# Mutating an antibody Fv against a C-type lectin domain

The target is a C-type lectin domain-containing protein from Archelosauria.

Target sequence: SLLCCAEGWRPFQESCYYFSDDQMTWDKSQQNCSGMGSKLVVINTEAEQFKHERNGVILYIGLRAQKVGQWRWADQTPYNESAAFWRPGEPSNKPAEMCVVMHQKAGLHNWNDVPCMTSSYWICETAAETI

Starting Fv, with VH and VL each numbered sequentially: VH: QVQLVQSGAEVKKPGASVKVSCKASGYSFIFRNIHWVRQAPGQGLEWMGRIRPNTLETKYAPRLQDRVTMTRDTSTSTVYMELSSLRSEDTAVYYCARSDMSLGLAYWGQGTTVTVSS VL: DVVMTQSPLSLPVTLGQPASISCKSSQSVENQFGYNYLHWFQQRPGQSPRRLIYKASFRASGVPDRFSGSGSGTDFTLKISRVEAEDVGVYYCMQDLQWPHTFGQGTRLEIK

Predicted starting complex, target first:
Amino acid sequence: SLLCCAEGWRPFQESCYYFSDDQMTWDKSQQNCSGMGSKLVVINTEAEQFKHERNGVILYIGLRAQKVGQWRWADQTPYNESAAFWRPGEPSNKPAEMCVVMHQKAGLHNWNDVPCMTSSYWICETAAETI
Amino acid sequence: QVQLVQSGAEVKKPGASVKVSCKASGYSFIFRNIHWVRQAPGQGLEWMGRIRPNTLETKYAPRLQDRVTMTRDTSTSTVYMELSSLRSEDTAVYYCARSDMSLGLAYWGQGTTVTVSS
Amino acid sequence: DVVMTQSPLSLPVTLGQPASISCKSSQSVENQFGYNYLHWFQQRPGQSPRRLIYKASFRASGVPDRFSGSGSGTDFTLKISRVEAEDVGVYYCMQDLQWPHTFGQGTRLEIK
């Protein structure tokens, strides 16, 4: 069988990814992904983290806290700190910074916590379809 | 291949309106923004605005916001830019361009010459 | 509006020699994360603009490596290490950090 993505989505392994064309808050980004039958990206592996690197772009991922330091993925995947890709010294865990962006500079460890009202590009993820 | 194909040249009188089309192909139309940029004869580039085809959200340059309207038709993968109350200063080549995320305007249409003369 | 000022406006260059174009913005085009929302475009005679450099220093696909960009904040430079005949045209910088998006006035590169 062959795995496929909708036109304009980028395939990787068993998932399809959409890189946004405009900036929004985290909540609006999540709403846009949901409207496309998807969710903000969940990064579970080093291979997935490496694939999403792109120079010169910052992107919301599906990681958010409800309380300071209590991170949760948008798809309810358990958060595993040992599998996270934070910048050195992040997360700052400041009370106002409850959402996460990837900085698209070189390097694997590029996550940073930011205020959820920050305007940023985002990545959606959905499962690829078998043909 | 991504292509943006625009409608043909127009000649208009002052006070009229013009509607330029931009037909997109080679990518999923609703997932990328279309911008409009114009260039008066012998002059530089002026950003006019952009439309988000999936939501119809528009953003227009303040100088033009009272006269410009951008719309789209998903069934034909086409964006339209309408400029009303035309003046001689609106004589220009009008380009549509597709954004590439935060990486600027990667793909450009061939341009549409609009001439406004009395 | 963020004013983008290019210099020089006219740039005659001998084939094979370097060329340098300056773009200065009236306010920073660097966002809170250190990314510069400054792009360079080339418009050959009779053609639509073509993206050369995005985010100040990254070359677009298919652009020869003799083109490079540098700078940050309010001061940016486009360089061509060895000008070729096909490089004739007008070069524009553009910022898209602030609304509305704005272009420089253009720099006309000619072979002398």

Every structure and binding effect described here is computed rather than measured.

## Candidate 1: VH S28H and S99R

VH S28, in CDR-H1, packs against target E7 and hydrogen-bonds to its backbone, while VH S99, in CDR-H3, hydrogen-bonds to target D21. For predicted binding, replacing them with histidine and arginine is harmful. No reliable pose emerges, but either larger side chain may crowd a site that accommodates serine.

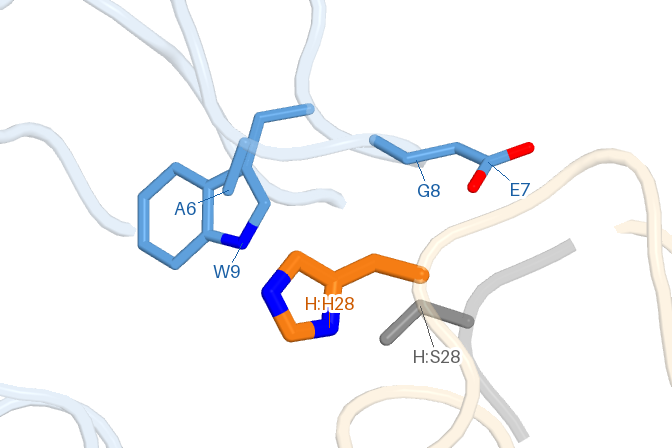
VH S28H beside target E7 and G8, with the old side chain gray, the new one orange and target residues blue. Throughout, dashed lines are the polar contacts of just the one model drawn; the text goes by what most predictions agree on, which may be fewer bonds.

## Candidate 2: VH G26Y, Y27R and R32S

In CDR-H1, VH G26 grazes target E7, and VH Y27 makes a backbone hydrogen bond to it. VH R32 forms a salt bridge with target D21 and bonds to the backbone of target F19. Owing to the three mutations, the modelled complex weakens. The new contacts are uncertain, though losing the positive charge beside D21 is one plausible cause.

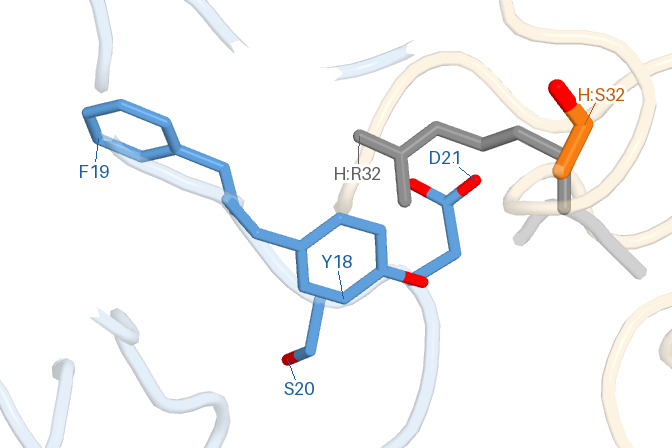
VH R32S near target F19 and D21.

## Candidate 3: VL Y35H

VL Y35, in CDR-L1, lies against target G56, I58, H103 and K105. The change is to histidine, and the predicted effect is a looser hold on the target. The pose is unresolved, but a smaller, more polar ring would probably cover this patch less well.

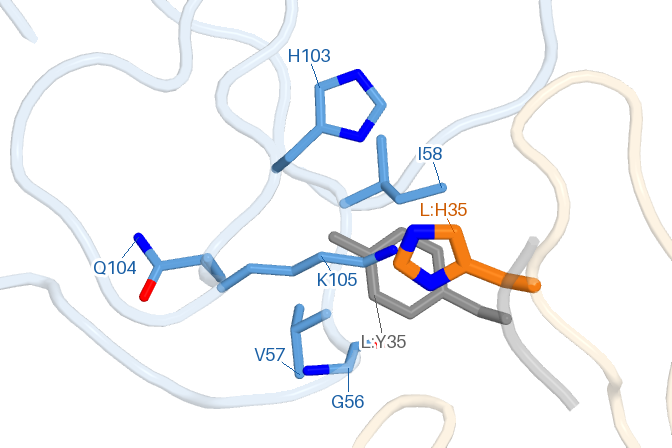
VL Y35H with target G56, I58, H103 and K105.

## Candidate 4: VL Y35F and Y54H

Here VL Y35 keeps the ring that meets that patch but loses its hydroxyl. VL Y54, a framework residue with no consistent target contact, becomes histidine. The pair is expected to leave the Fv binding less tightly. The hydroxyl may matter, but with two mutations and no dependable structure, a framework effect is also possible.

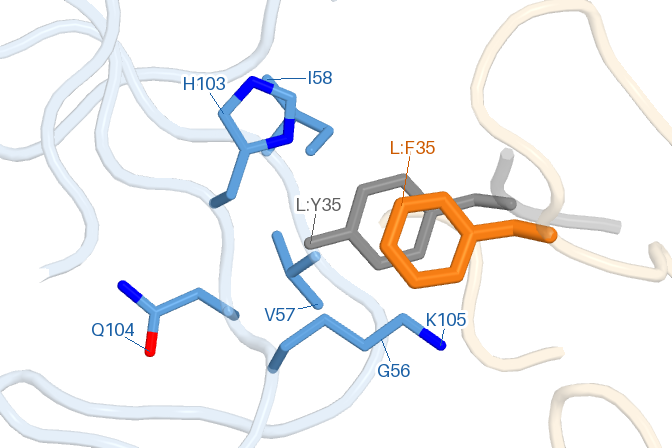
VL Y35F near target I58, H103 and Q104.

## Candidate 5: VH G26P and F31G, VL F33H

VH G26 brushes target E7, and VH F31 rests on target Y18 and M36. VL F33, in CDR-L1, covers target I58, H103 and V114. If all three mutations are introduced, the computed verdict is impaired binding. No clear pose results. Replacing both phenylalanines probably sacrifices hydrophobic packing, and proline could also strain CDR-H1. The starting Fv remains the working design.

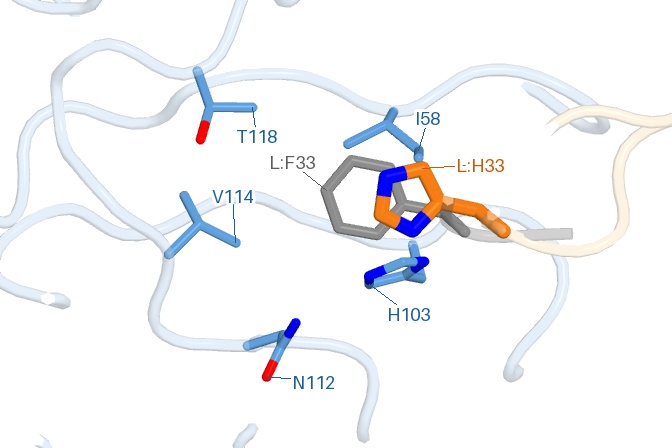
VL F33H among target I58, H103 and V114.

## Candidate 6: VH S28A, VL F58S

VH S28 hydrogen-bonds to the backbone of target E7, and VL F58, in CDR-L2, leans on target N55. For predicted binding, shrinking them to alanine and serine is beneficial, and this becomes the working design.

VH A28 still touches E7, while VL S58 has no lasting contact. Elsewhere, VH M101 gains packing against target Y121, and VH R32 loses its salt bridge to target D21. These shifts, mostly losses, do not readily explain the gain.

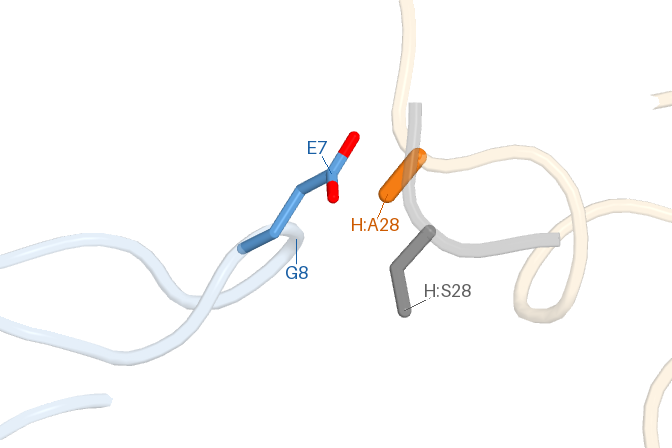
VH S28A next to target E7 and G8.

## Candidate 7: VL F33H and Y35M

In the working design, VL F33 contacts target I58, H103, V114 and T118. VL Y35 sits on target V57 and I58 and hydrogen-bonds to H103. With histidine and methionine in their places, the predicted complex weakens greatly. Its geometry is uncertain, but the result fits a preference for large aromatic rings on this partly hydrophobic surface.

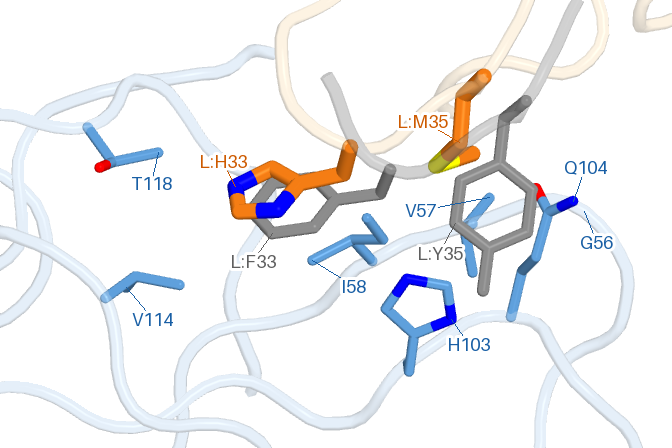
VL F33H and Y35M with target V57, I58, H103 and V114.

## Candidate 8: VH N33Y, D100K and M101V

VH N33, in CDR-H1, hydrogen-bonds to target D21 and D22. In CDR-H3, VH D100 forms a salt bridge with target R54, and VH M101 packs against target F19, R54 and Y121. The computed effect of changing all three is a far looser hold. Without a trustworthy pose the cause is an inference: lysine could repel target R54, and tyrosine may not fit beside the aspartates.

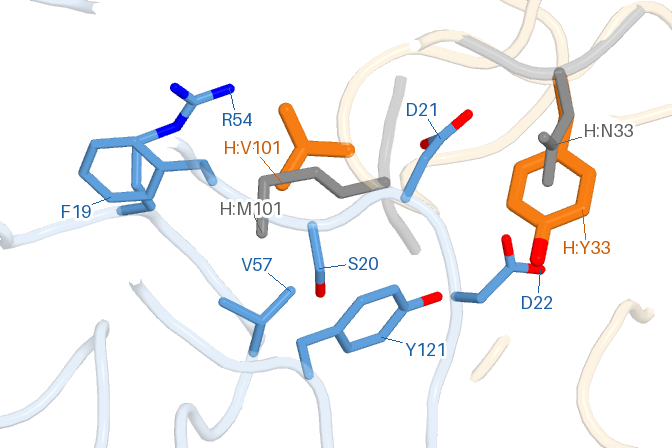
VH M101V and N33Y, laid onto the earlier design's pose, near target F19, D21, D22 and R54.

## Candidate 9: VH N33S, R52S and S99Y

VH N33 and S99 both hydrogen-bond to target D21. N33 also bonds to target D22, which forms a salt bridge with VH R52 of CDR-H2. The three mutations are predicted to leave the Fv binding much less tightly. The new side chains cannot be placed with confidence, but disturbing several partners of the acidic pair at once is a likely cost.

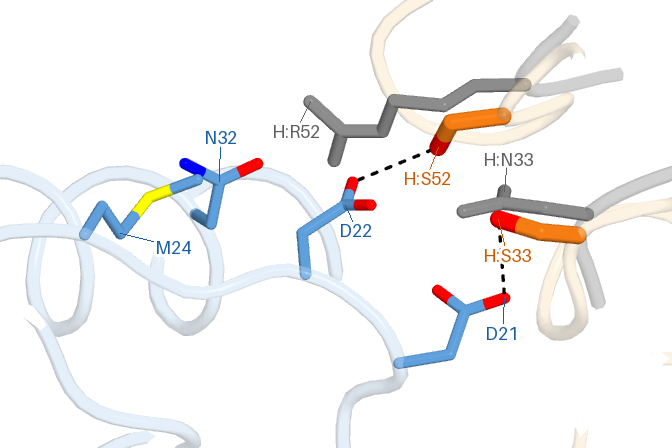
VH N33S and R52S near target D21 and D22.

## Candidate 10: VH M101F

VH M101 lies among target F19, R54 and Y121, with a backbone hydrogen bond to target D21. If phenylalanine is introduced, the predicted verdict is impairment. No firm pose is available, though a rigid ring may be harder to accommodate here than flexible methionine.

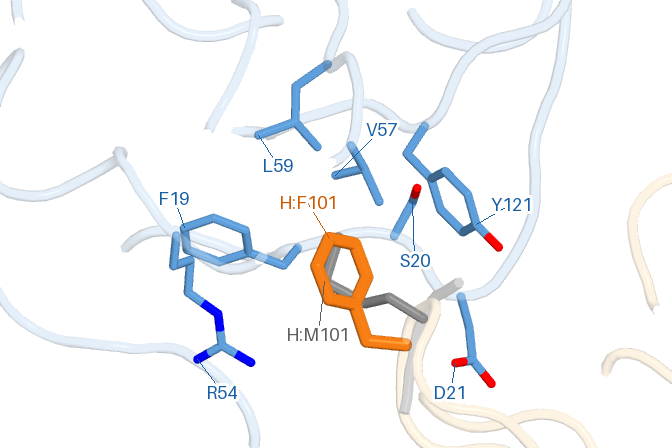
VH M101F among target F19, R54 and Y121.

## Candidate 11: VH S102G

VH S102, in CDR-H3, presses against target Y121 and makes a backbone hydrogen bond to it. For modelled binding, mutation to glycine is beneficial, and it joins the working design.

VH G102 only skims target D21, V57 and Y121. VH D100 loses its salt bridge to target R54, and VH M101 no longer packs against Y121. Contacts therefore do not explain the gain; glycine may let the loop adopt a less strained shape.

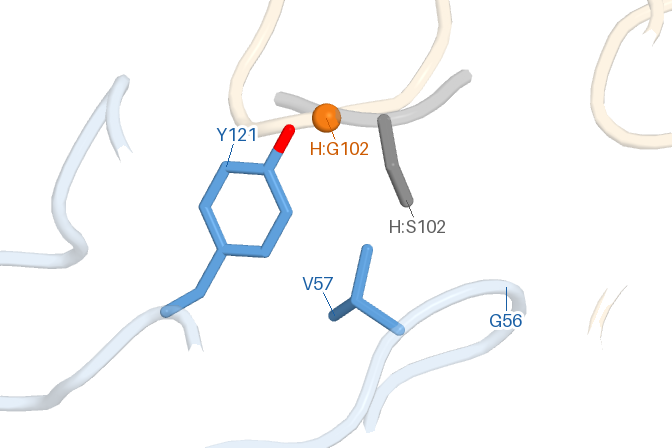
VH S102G beside target G56, V57 and Y121.

## Candidate 12: VH A28S and L103R

VH A28, which touches target E7, reverts to serine. VH L103, a CDR-H3 residue in faint contact with target N55 and V57, becomes arginine. Owing to this pair, the computed complex weakens sharply.

VH S28 recovers its bond to the E7 backbone, and VL Y37 gains packing against target Y121. However, VH R103 sits close to target R10. Repulsion between these arginines is a likely cause, although the reversion may contribute.

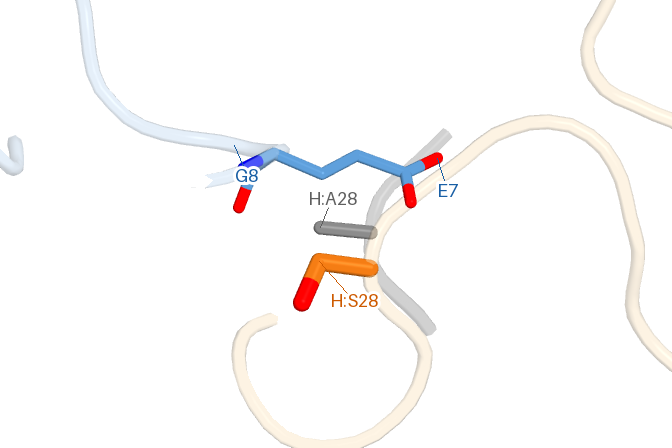
VH A28S next to target E7 and G8.

## Candidate 13: VH N54R and M101G, VL S58F

VH N54, in CDR-H2, has no stable target contact, and VL S58 just reaches target K105. VH M101 now packs against target R10 and F19 and still bonds to D21 through its backbone. The predicted effect of the three changes is a tighter hold, and all are carried forward.

VH R54 hydrogen-bonds to target N32, and the restored VL F58 covers target N55, G56 and Q104. VH G101 keeps the backbone bond, which needs no side chain. Next to it, VH D100 regains its salt bridge with target R54 and adds a backbone hydrogen bond, while VL Y35 loses packing against target H103. Removing methionine may help CDR-H3 settle, but no single mutation can take the credit.

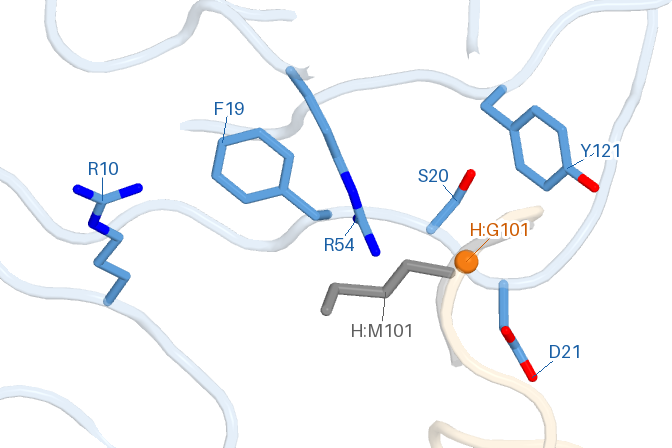
VH M101G with target R10, F19, D21 and R54.

## Candidate 14: VL Y54S and F58Q

VL Y54 lightly touches target N55, while VL F58 spans target N55, G56 and Q104. Serine and glutamine are expected to leave the Fv binding less tightly.

VL S54 makes no persistent contact, VL Q58 keeps only N55, and VH L103 stops packing against target R54. The rings may supply useful surface or support the neighbouring loops.

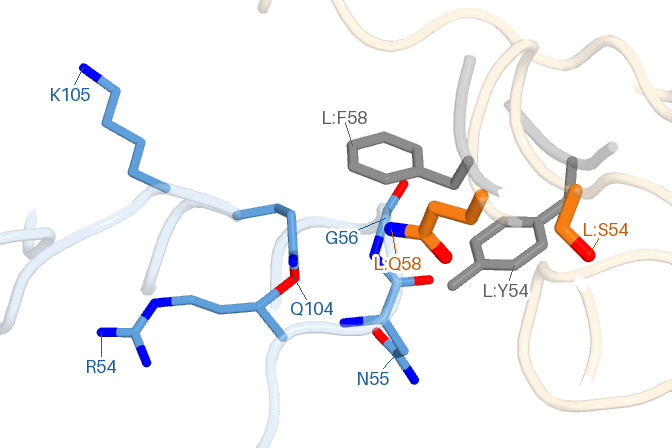
VL F58Q and Y54S near target N55, G56 and Q104.

## Candidate 15: VL Y35H

VL Y35 now lies against target G56, V57, I58 and Q104, and hydrogen-bonds to H103 and the Q104 backbone. If histidine is introduced in this background, the computed verdict is again impairment.

VL H35 keeps the packing from target G56 to I58 and bonds to the G56 backbone, but loses the links to H103 and Q104. VL F58 also loses its packing against G56 and Q104. Histidine seems too short to span the patch.

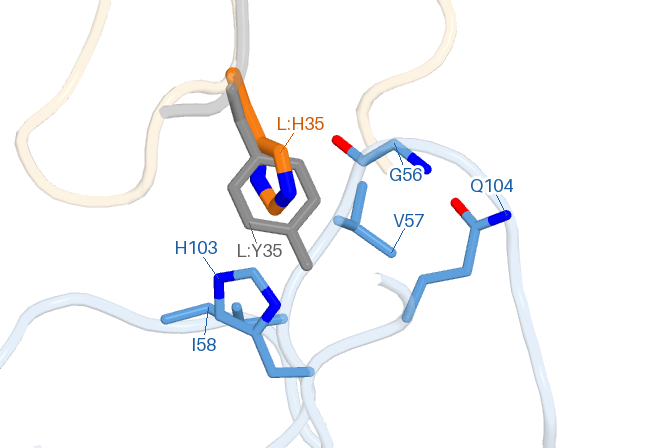
VL Y35H with target G56, I58, H103 and Q104.

## Candidate 16: VH Y27F, N33R and G101D

VH Y27 has only a glancing contact with target E7. VH N33 and G101 make backbone hydrogen bonds to target D21, and N33 also bonds to D22. For predicted binding, these mutations are very harmful. The pose is in doubt, but aspartate could repel D21, and arginine may be too bulky despite its complementary charge.

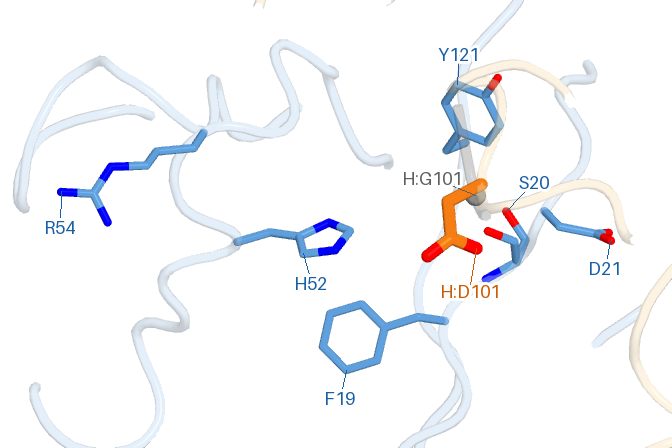
VH G101D near target F19, D21 and R54.

## Candidate 17: VH R32K and R52Y

VH R32 touches target D21 and bonds to the target F19 backbone, with the like charge of target R54 nearby. VH R52 forms a salt bridge with target D22. Owing to the two mutations, the modelled complex strengthens, and both are kept.

VH K32 forms a salt bridge with D21, and VH Y52 hydrogen-bonds to target Y18. VH R50 regains a salt bridge with D22, VH N33 adds a bond to D21, and VH F31 reaches target G8, though VH R54 loses its bond to target N32. Better placement of positive charge plausibly explains the joint gain.

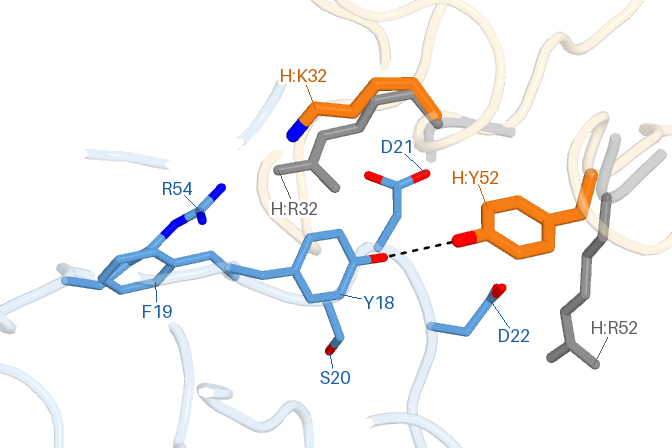
VH R32K and R52Y with target Y18, D21, D22 and R54.

## The resulting design

Candidate 17 is the best overall, with far better predicted binding than the start and a confidently modelled interface. It carries VH S28A, R32K, R52Y, N54R, M101G and S102G, while VL ends as it began.

Final sequence: VH: QVQLVQSGAEVKKPGASVKVSCKASGYAFIFKNIHWVRQAPGQGLEWMGRIYPRTLETKYAPRLQDRVTMTRDTSTSTVYMELSSLRSEDTAVYYCARSDGGLGLAYWGQGTTVTVSS VL: DVVMTQSPLSLPVTLGQPASISCKSSQSVENQFGYNYLHWFQQRPGQSPRRLIYKASFRASGVPDRFSGSGSGTDFTLKISRVEAEDVGVYYCMQDLQWPHTFGQGTRLEIK

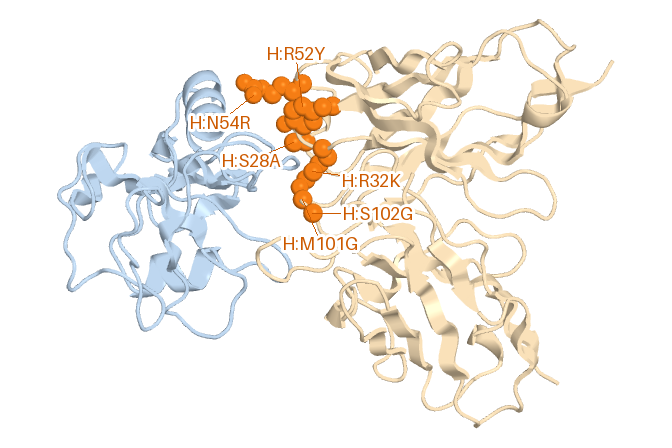
The final complex, with the target pale blue, the Fv pale orange and side chains that differ from the start as orange spheres.

## What this target wants from a binder

The predictions favor a polar network around target D21 and D22, with positive charges at VH K32 and R50 and compact hydrogen-bonding side chains at VH N33 and S99. Nearby, the aromatic VH F31 and Y52 meet target Y18. In CDR-H3, they favor glycines at VH 101 and 102, which bond through the backbone, and an acidic VH D100 facing target R54.

On VL, they favor aromatic rings: F33 over target I58 and V114, F58 against target N55 and Q104, and Y35 long enough to bond to target H103 and Q104.

The predictions disfavor bulky replacements at VH 33, 99 and 101, an acid beside target D21, a base beside target R10, and replacement of the CDR-L1 rings. The evidence is cleanest for VL Y35 over histidine, VH G102 over serine, and avoiding phenylalanine at VH 101. The other preferences rest on modelled contacts and combined mutations.